# Mutating a minibinder against a bacterial YbaK domain protein

The target is a bacterial YbaK/aminoacyl-tRNA synthetase-associated domain-containing protein.

Target sequence: MKGEKMNSYEEVEKKLRDLNINFEIVEHEPALTIEQADKFIEGIEGIRTKTMFLTNKKKKNFYLVIMDEAKRLDIDYFKNIVEEKQIKMASEDTLYEKMMLLPGVVSPFGLMNNLDKDVKVYIDIEIMSEKRMTFHPNTNEKTIFISKEDLIIFLNDIGYQVNIIQL

Starting binder sequence: DLDDIYDRLRRLRRRLASSSSSDDDRAEFRAEFRELLRENRERNLRIVKLYKSLPDGSEDREELREELRRAQQKLVKLYFEFFKELDKR

The predicted pose of the binder on its target:
């Protein structure tokens, strides 16, 4: 490949519209911190989430974990659930290779360019109690608000089964 | 401990099903459900801590792993039963 195309928000929007999925977009300055991102969308209904891209030691298995942005993932707990001896954040190079994303904009929408379909998706049950979730949809200059049901429809459509568990 | 939390979740869902439900009542049911989820997470973290204190490959360690897996499946079922009932309104 002479150059790799990053996942773009425009491709996300097109896919969601093709699936007749409702969503709300807030455009803002680049969100460089959690406090900044929260300020940009203050008062709008939707649970603030973070998305973590993880791998095992051998870099053979890949995991995308979606949870409340204020919550800390317990790695020892998670590796037990997925039956791994070691779990770590994937490197920036691995993130780009698998999802065509830079750090800071990781979201489930990056899976549109995971050609190997080798990422296992986990959603913390605690964010499933809210009507809508928020993400940076392949950019830190927008926040997307999408229902939990429509997120699952999107993920299923692009080839991923969602694992809902308590993290 | 686990059975107590799940019994409380089942009772909460039955209370929701039998309520005449105002918006305030539904918010209270959601808040009570969130608290039970928090309690269950603390329990699961304690199970993992105990699990890690046991030798690799031991029968007791595998039994705790299976207990955690079954607990996750049960919680997911109760979660969706609760929200199915909540969404009837």
């Amino acid at each position: 490949m002479k150059g790799e195309k990053m996942n773009s928000y425009e491709e996300v929007e097109k896919k969601l519209r093709d699936l007749n999925i409702n969503f709300e977009i807030v455009e803002h300055e680049p969100a460089l911190t959690i406090e900044q991102a929260d300020k940009f969308i203050e008062g709008i209904e939707g649970i603030r989430t973070k998305t973590m891209f993880l791998t095992n030691k051998k870099k053979k298995n890949f995991y995308l974990v979606i949870m409340d942005e204020a919550k800390r993932l317990d790695i020892d707990y998670f590796k037990n659930i997925v039956e791994e001896k070691q779990i770590k954040m994937a490197s920036e190079d691995t993130l780009y290779e698998k999802m065509m994303l830079l750090p800071g904009v990781v979201s489930p929408f990056g899976l549109m360019n995971n050609l190997d379909k080798d990422v296992k998706v986990y959603i913390d049950i605690e964010i499933m109690s809210e009507k809508r979730m928020t993400f940076h949809p392949n950019t830190n200059e927008k926040t997307i608000f999408i229902s939990k049901e429509d997120l699952i429809i999107f993920l299923n459509d692009i080839g991923y089964q969602v694992n809902i568990i308590q993290l | 401990d686990l059975d107590d939390i799940y019994d409380r979740l089942r009772r909460l869902r039955r209370r929701l099903a039998s309520s005449s439900s105002s918006d305030d009542d539904r918010a209270e049911f959601r808040a009570e459900f969130r608290e039970l989820l928090r309690e269950n997470r603390e329990r699961n973290l304690r199970i993992v801590k105990l699990y890690k204190s046991l030798p690799d490959g031991s029968e007791d360690r595998e039994e705790l792993r299976e207990e955690l897996r079954r607990a996750q499946q049960k919680l997911v079922k109760l979660y969706f039963e609760f929200f199915k009932e909540l969404d009837k309104r």

All structures and binding outcomes here are computed predictions, and none comes from an experiment.

## 1. N44D+Y79F

The N44D+Y79F mutations are predicted to compromise affinity relative to the starting design, our first baseline. In that design, binder N44 on helix 2 hydrogen-bonds to target Y77 and Q166, and binder Y79 on helix 3 to the backbone of target M128 and S129. Aspartate and phenylalanine each remove a hydrogen-bond donor, a plausible cost, but the candidate cannot be placed reliably on the target, so its contacts are unknown.

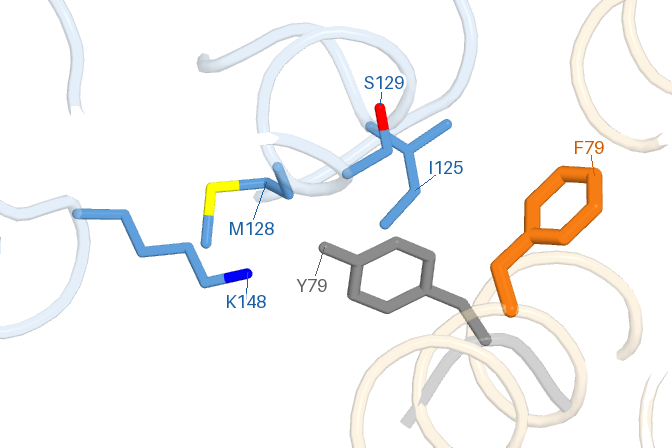
Y79F beside target I125, M128, S129 and K148, with the old side chain gray, the new one orange and target residues blue. Here and below, any dashes link polar atoms that lie close in one sampled model; only those that persist from model to model count as bonds in the text.

## 2. N44D

Computationally, the binder carrying N44D alone binds very unfavorably compared with the baseline. Again no trustworthy pose emerges, but this loss belongs to one mutation. Aspartate keeps asparagine's shape, so the site beside target Y77 and Q166 probably needs a donor or resists a negative charge.

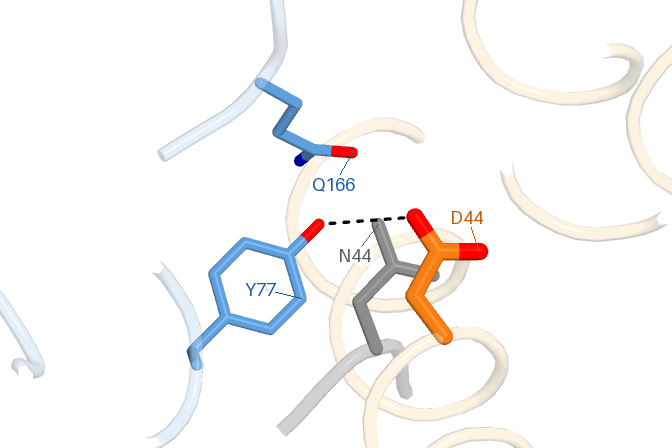
N44D beside target Y77 and Q166.

## 3. N40T+F83Y

In terms of predicted binding, N40T+F83Y makes the binder inferior to the baseline. Binder N40 on helix 2 hydrogen-bonds to target Q166, and binder F83 on helix 3 rests against target S129. Threonine may be too short for that bond, and tyrosine's hydroxyl may be costly to bury. The new binding geometry is too uncertain to support either explanation.

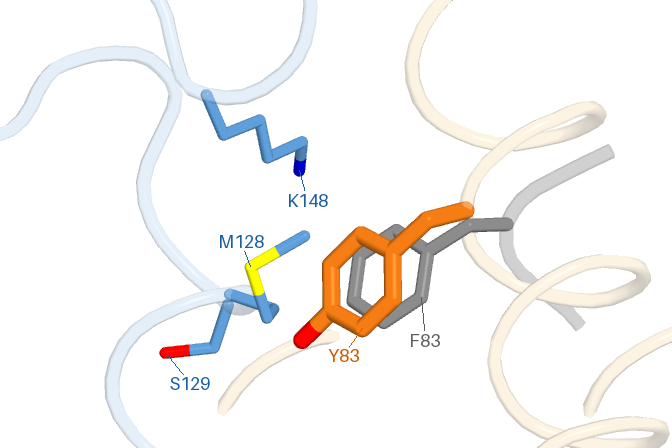
F83Y near target M128, S129 and K148.

## 4. L37M

Introduced into the baseline, L37M produces no net change in modelled binding. This helix 2 position keeps its backbone hydrogen bond to target Q166, and the longer methionine reaches target I125 and E126. Extra contact need not bring a gain, and the baseline stands.

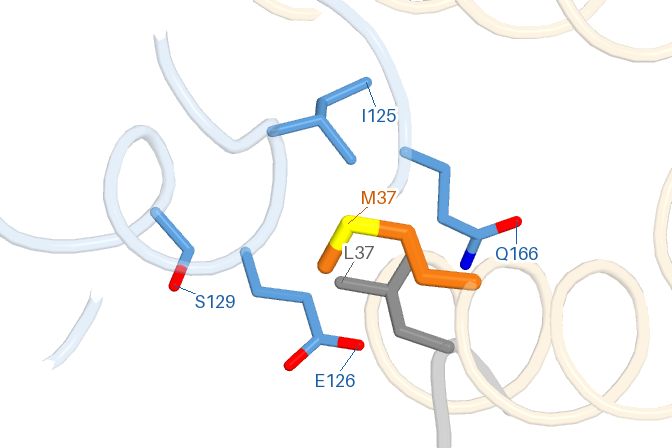
L37M among target I125, E126, S129 and Q166.

## 5. N40D+F80Y

With N40D+F80Y, predicted binding weakens. N40D puts a charge where an amide bonds to target Q166, while F80Y adds a hydroxyl to a helix 3 ring lying against target I164. Either could make shedding water more costly, though there is no dependable pose to check.

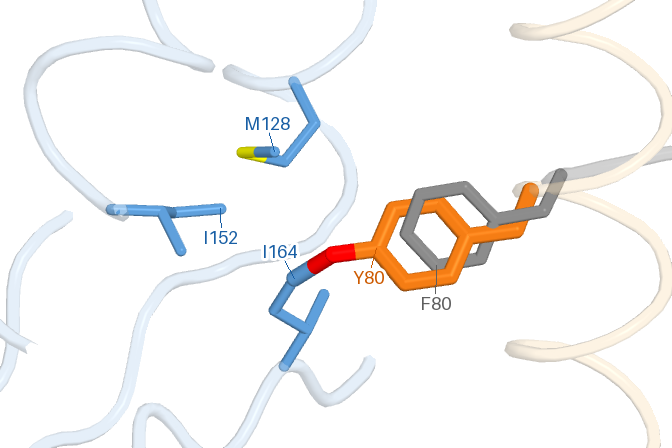
F80Y near target M128, I152 and I164.

## 6. Y51I+F80L

The Y51I+F80L mutations greatly boost predicted affinity. On helix 2, I51 gives up tyrosine's hydrogen bond to target N80 but still leans on that residue. Binder L80 touches target I125 as well as I164. Along helix 3, R65 gains a hydrogen bond to target N80 and R69 meets target I81 and E83, although binder L75 and Y79 lose contacts.

Smaller aliphatic side chains may let the helices settle more snugly, but the credit cannot be divided. Both mutations enter the baseline.

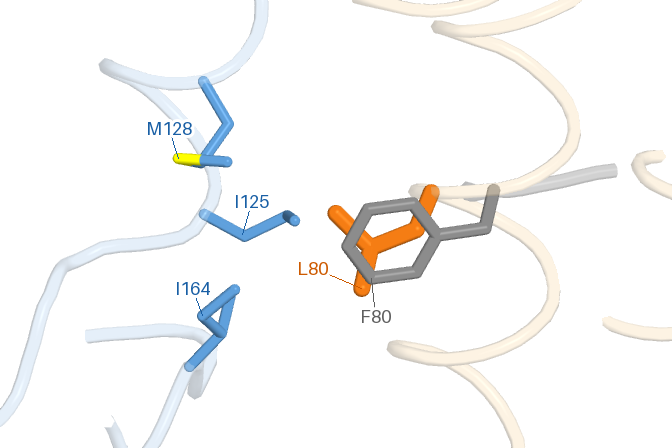
F80L facing target I125, M128 and I164.

## 7. V76A+R89Q

Computationally, the binder carrying V76A+R89Q binds unfavorably compared with the new baseline. V76 on helix 3 sits against target I164 and I165, whereas alanine only grazes target I125 and I164. The binder's last residue, 89, has little contact in either form, so lost hydrophobic packing at 76 is the likelier cause.

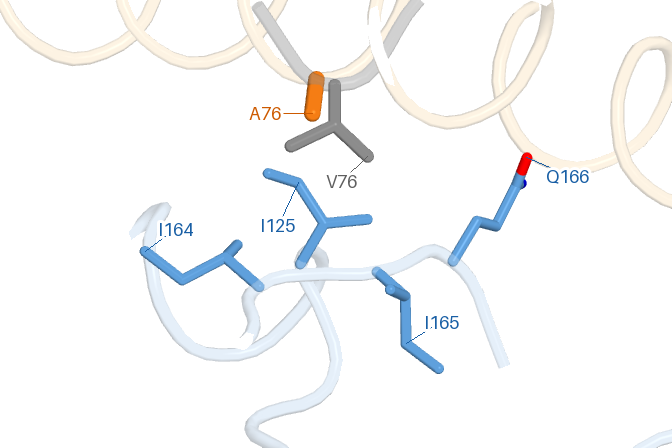
V76A opposite target I125, I164, I165 and Q166.

## 8. R69L+F83M

In terms of expected binding, R69L+F83M leaves the binder on par with the baseline. L69 preserves packing against target I81 and E83 without arginine's salt bridge to the latter. M83 retains target S129 but lets go of I125 and M128. New contacts along binder helix 2 may compensate. Neither mutation is kept.

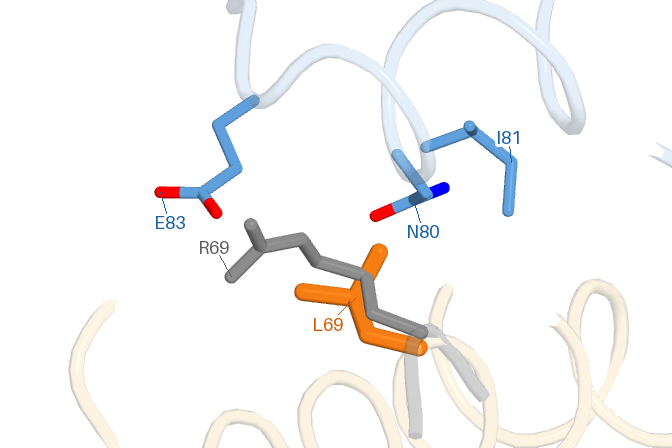
R69L beside target N80, I81 and E83.

## 9. R30K+I51V

Introduced into the baseline, R30K+I51V produces no net change in computed binding. On helix 2, R30K trades a hydrogen bond to the backbone of target S129 for a salt bridge with target E130. The shorter V51 scarcely reaches target N80. The mutations could both be neutral or could cancel, and the pair is set aside.

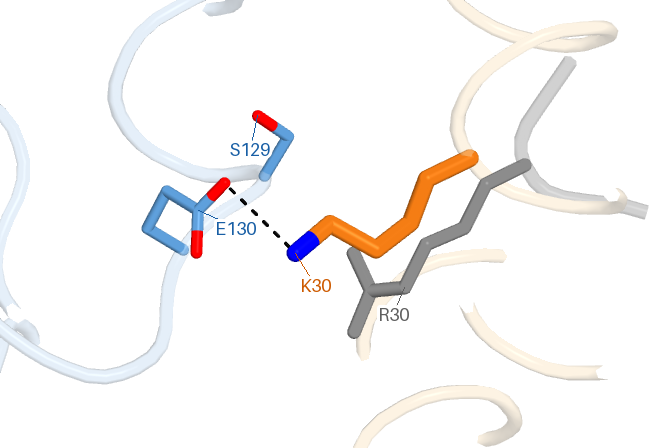
R30K next to target S129 and E130.

## 10. K52I+L80M

With K52I+L80M, modelled binding weakens. Isoleucine forfeits the packing and salt bridge that K52, on helix 2, makes with target D76. M80 keeps target I164 but shifts from target I125 to M128. The missing charge pair, the altered hydrophobic fit or both could be responsible.

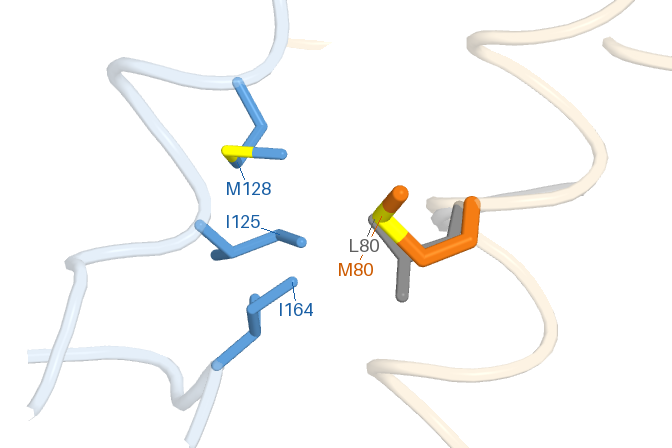
L80M facing target I125, M128 and I164.

## 11. L80Y+D87N

The L80Y+D87N mutations compromise predicted affinity. Y80 holds target I164 but loses I125, so a bulky ring may suit this patch less well than leucine. Near the end of helix 3, D87N removes a salt bridge with target K148. Any relief from repulsion by target E149 is apparently outweighed.

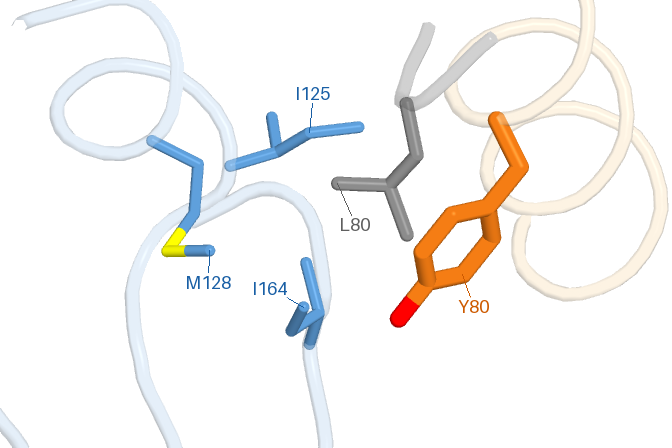
L80Y facing target I125, M128 and I164.

## 12. R65F+V76A

Computationally, the binder carrying R65F+V76A binds far less favorably than the baseline. F65 lies against target N80 without arginine's hydrogen bond, and A76 again loses close packing with target I164 and I165. The drop exceeds that of candidate 7, which shares V76A, suggesting that a polar partner for target N80 matters too.

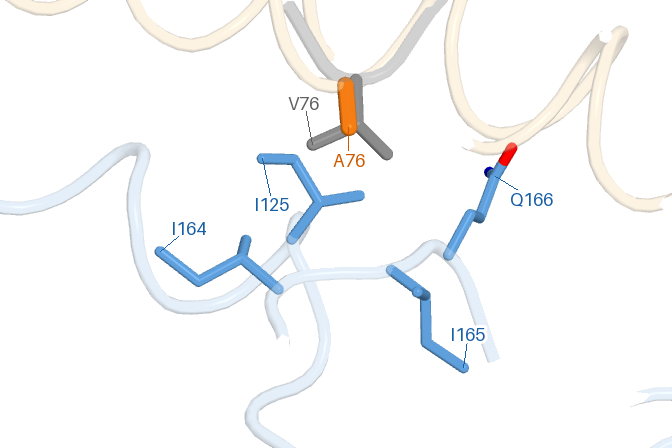
V76A near target I125, I164, I165 and Q166.

## 13. R30K

In terms of predicted binding, R30K makes the binder superior to the baseline. Lysine again swaps the bond to the backbone of target S129 for a salt bridge with target E130. Since the charge is unchanged, the gain probably reflects better placement of that charge. It also implies that I51V offsets this benefit in candidate 9. R30K joins the baseline.

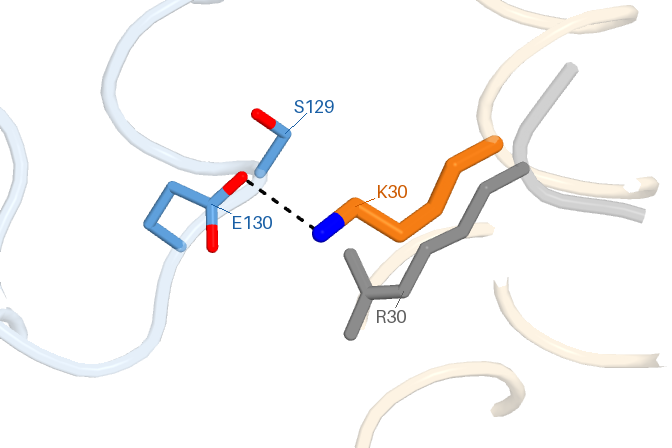
R30K beside target S129 and E130.

## 14. R41E

Introduced into the baseline, R41E produces no net change in expected binding. This helix 2 charge reversal turns repulsion from target K71 into a salt bridge. However, glutamate sits near the acidic target E126 and lacks arginine's hydrogen bonds to the backbone of target R72 and L167. The effects seem to balance, and R41 stays.

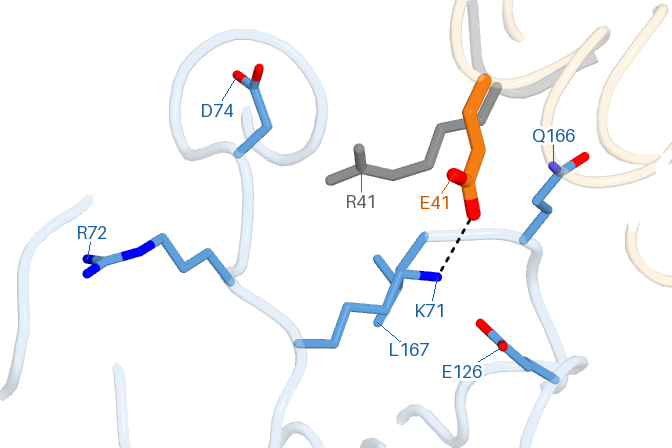
R41E among target K71, R72, E126 and L167.

## 15. R34F+L37M

With R34F+L37M, predicted binding improves. On helix 2, R34F exchanges a salt bridge with target E130 for packing against target E126 and S129, a reminder that polar residues also offer surface to a ring. M37 keeps contact with target E126 and the backbone bond to target Q166.

L37M alone is neutral in candidate 4, which hints at F34, but that comparison uses a different baseline. Both mutations are carried forward.

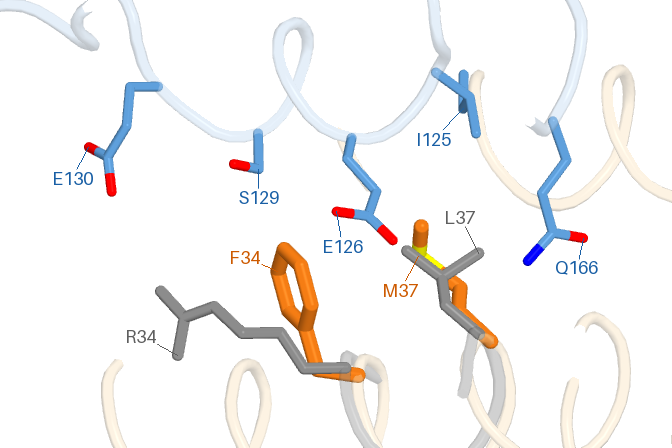
R34F and L37M near target E126, S129, E130 and Q166.

## 16. E39Q+N40I

The E39Q+N40I mutations compromise computed affinity. Binder position 39 makes no lasting target contact in either form. I40 cannot form asparagine's hydrogen bond to target Q166 and merely brushes it, which is the more likely source of the loss.

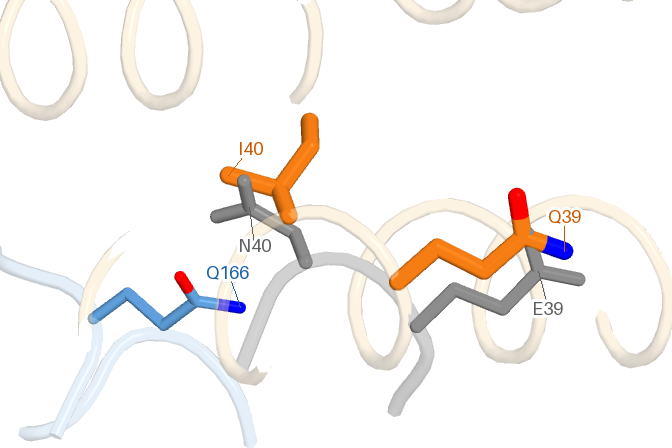
N40I and E39Q with target Q166.

## 17. N40I+R46E

Computationally, the binder carrying N40I+R46E binds much less favorably than the baseline. Position 40 again loses its bond to target Q166. Neither residue at binder position 46 engages the target, so the contacts do not explain the larger drop. Every candidate replacing N40 fares worse, though always with a second mutation present.

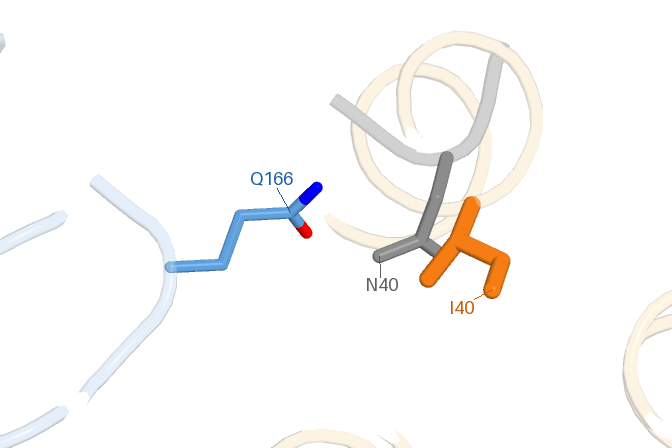
N40I beside target Q166.

## 18. D60E

In terms of modelled binding, D60E leaves the binder on par with the baseline. This helix 3 position keeps its charge and has no stable target contact before or after, so little change is expected. D60 is retained.

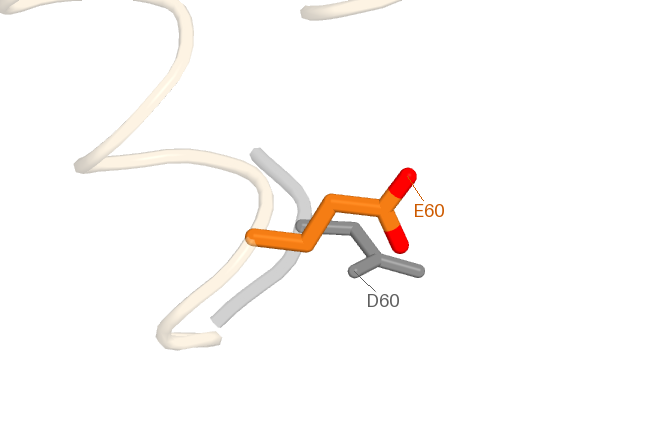
D60E, with no target residue close enough to draw.

## What the predictions favor

The best design carries R30K+R34F+L37M+Y51I+F80L. It is predicted to bind far better than the start, through a confidently modelled interface.

Final binder sequence: DLDDIYDRLRRLRRRLASSSSSDDDRAEFKAEFFELMRENRERNLRIVKLIKSLPDGSEDREELREELRRAQQKLVKLYLEFFKELDKR

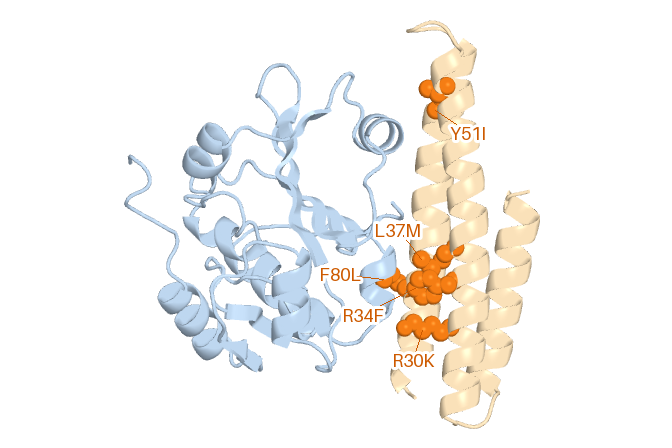
The final complex, with the target pale blue, the binder pale orange and the mutated side chains as orange spheres.

On binder helix 3, the predictions favor well-fitted hydrophobic side chains. V76 and L80, alongside Y79 and F83, cover the patch formed by target I125, M128, I164 and I165. On helix 2, they favor F34 and M37 against target E126, and isoleucine at 51 against target N80.

Hydrogen-bonding side chains complement this packing: binder N40 pairs with target Q166, binder Q72 with target Y77, and binder R65 with target N80. Binder position 44 prefers neutral asparagine to aspartate. Salt bridges link binder K30, K52 and D87 to target E130, D76 and K148, respectively, while the charges at binder positions 41 and 69 appear more negotiable.

The clearest mutation to avoid is N44D. With less certainty, because the evidence comes from paired mutations, the predictions also discourage replacing the binder's N40 or R65, shrinking its I51 or V76, putting an aromatic ring at 80, and removing the charge of its K52 or D87.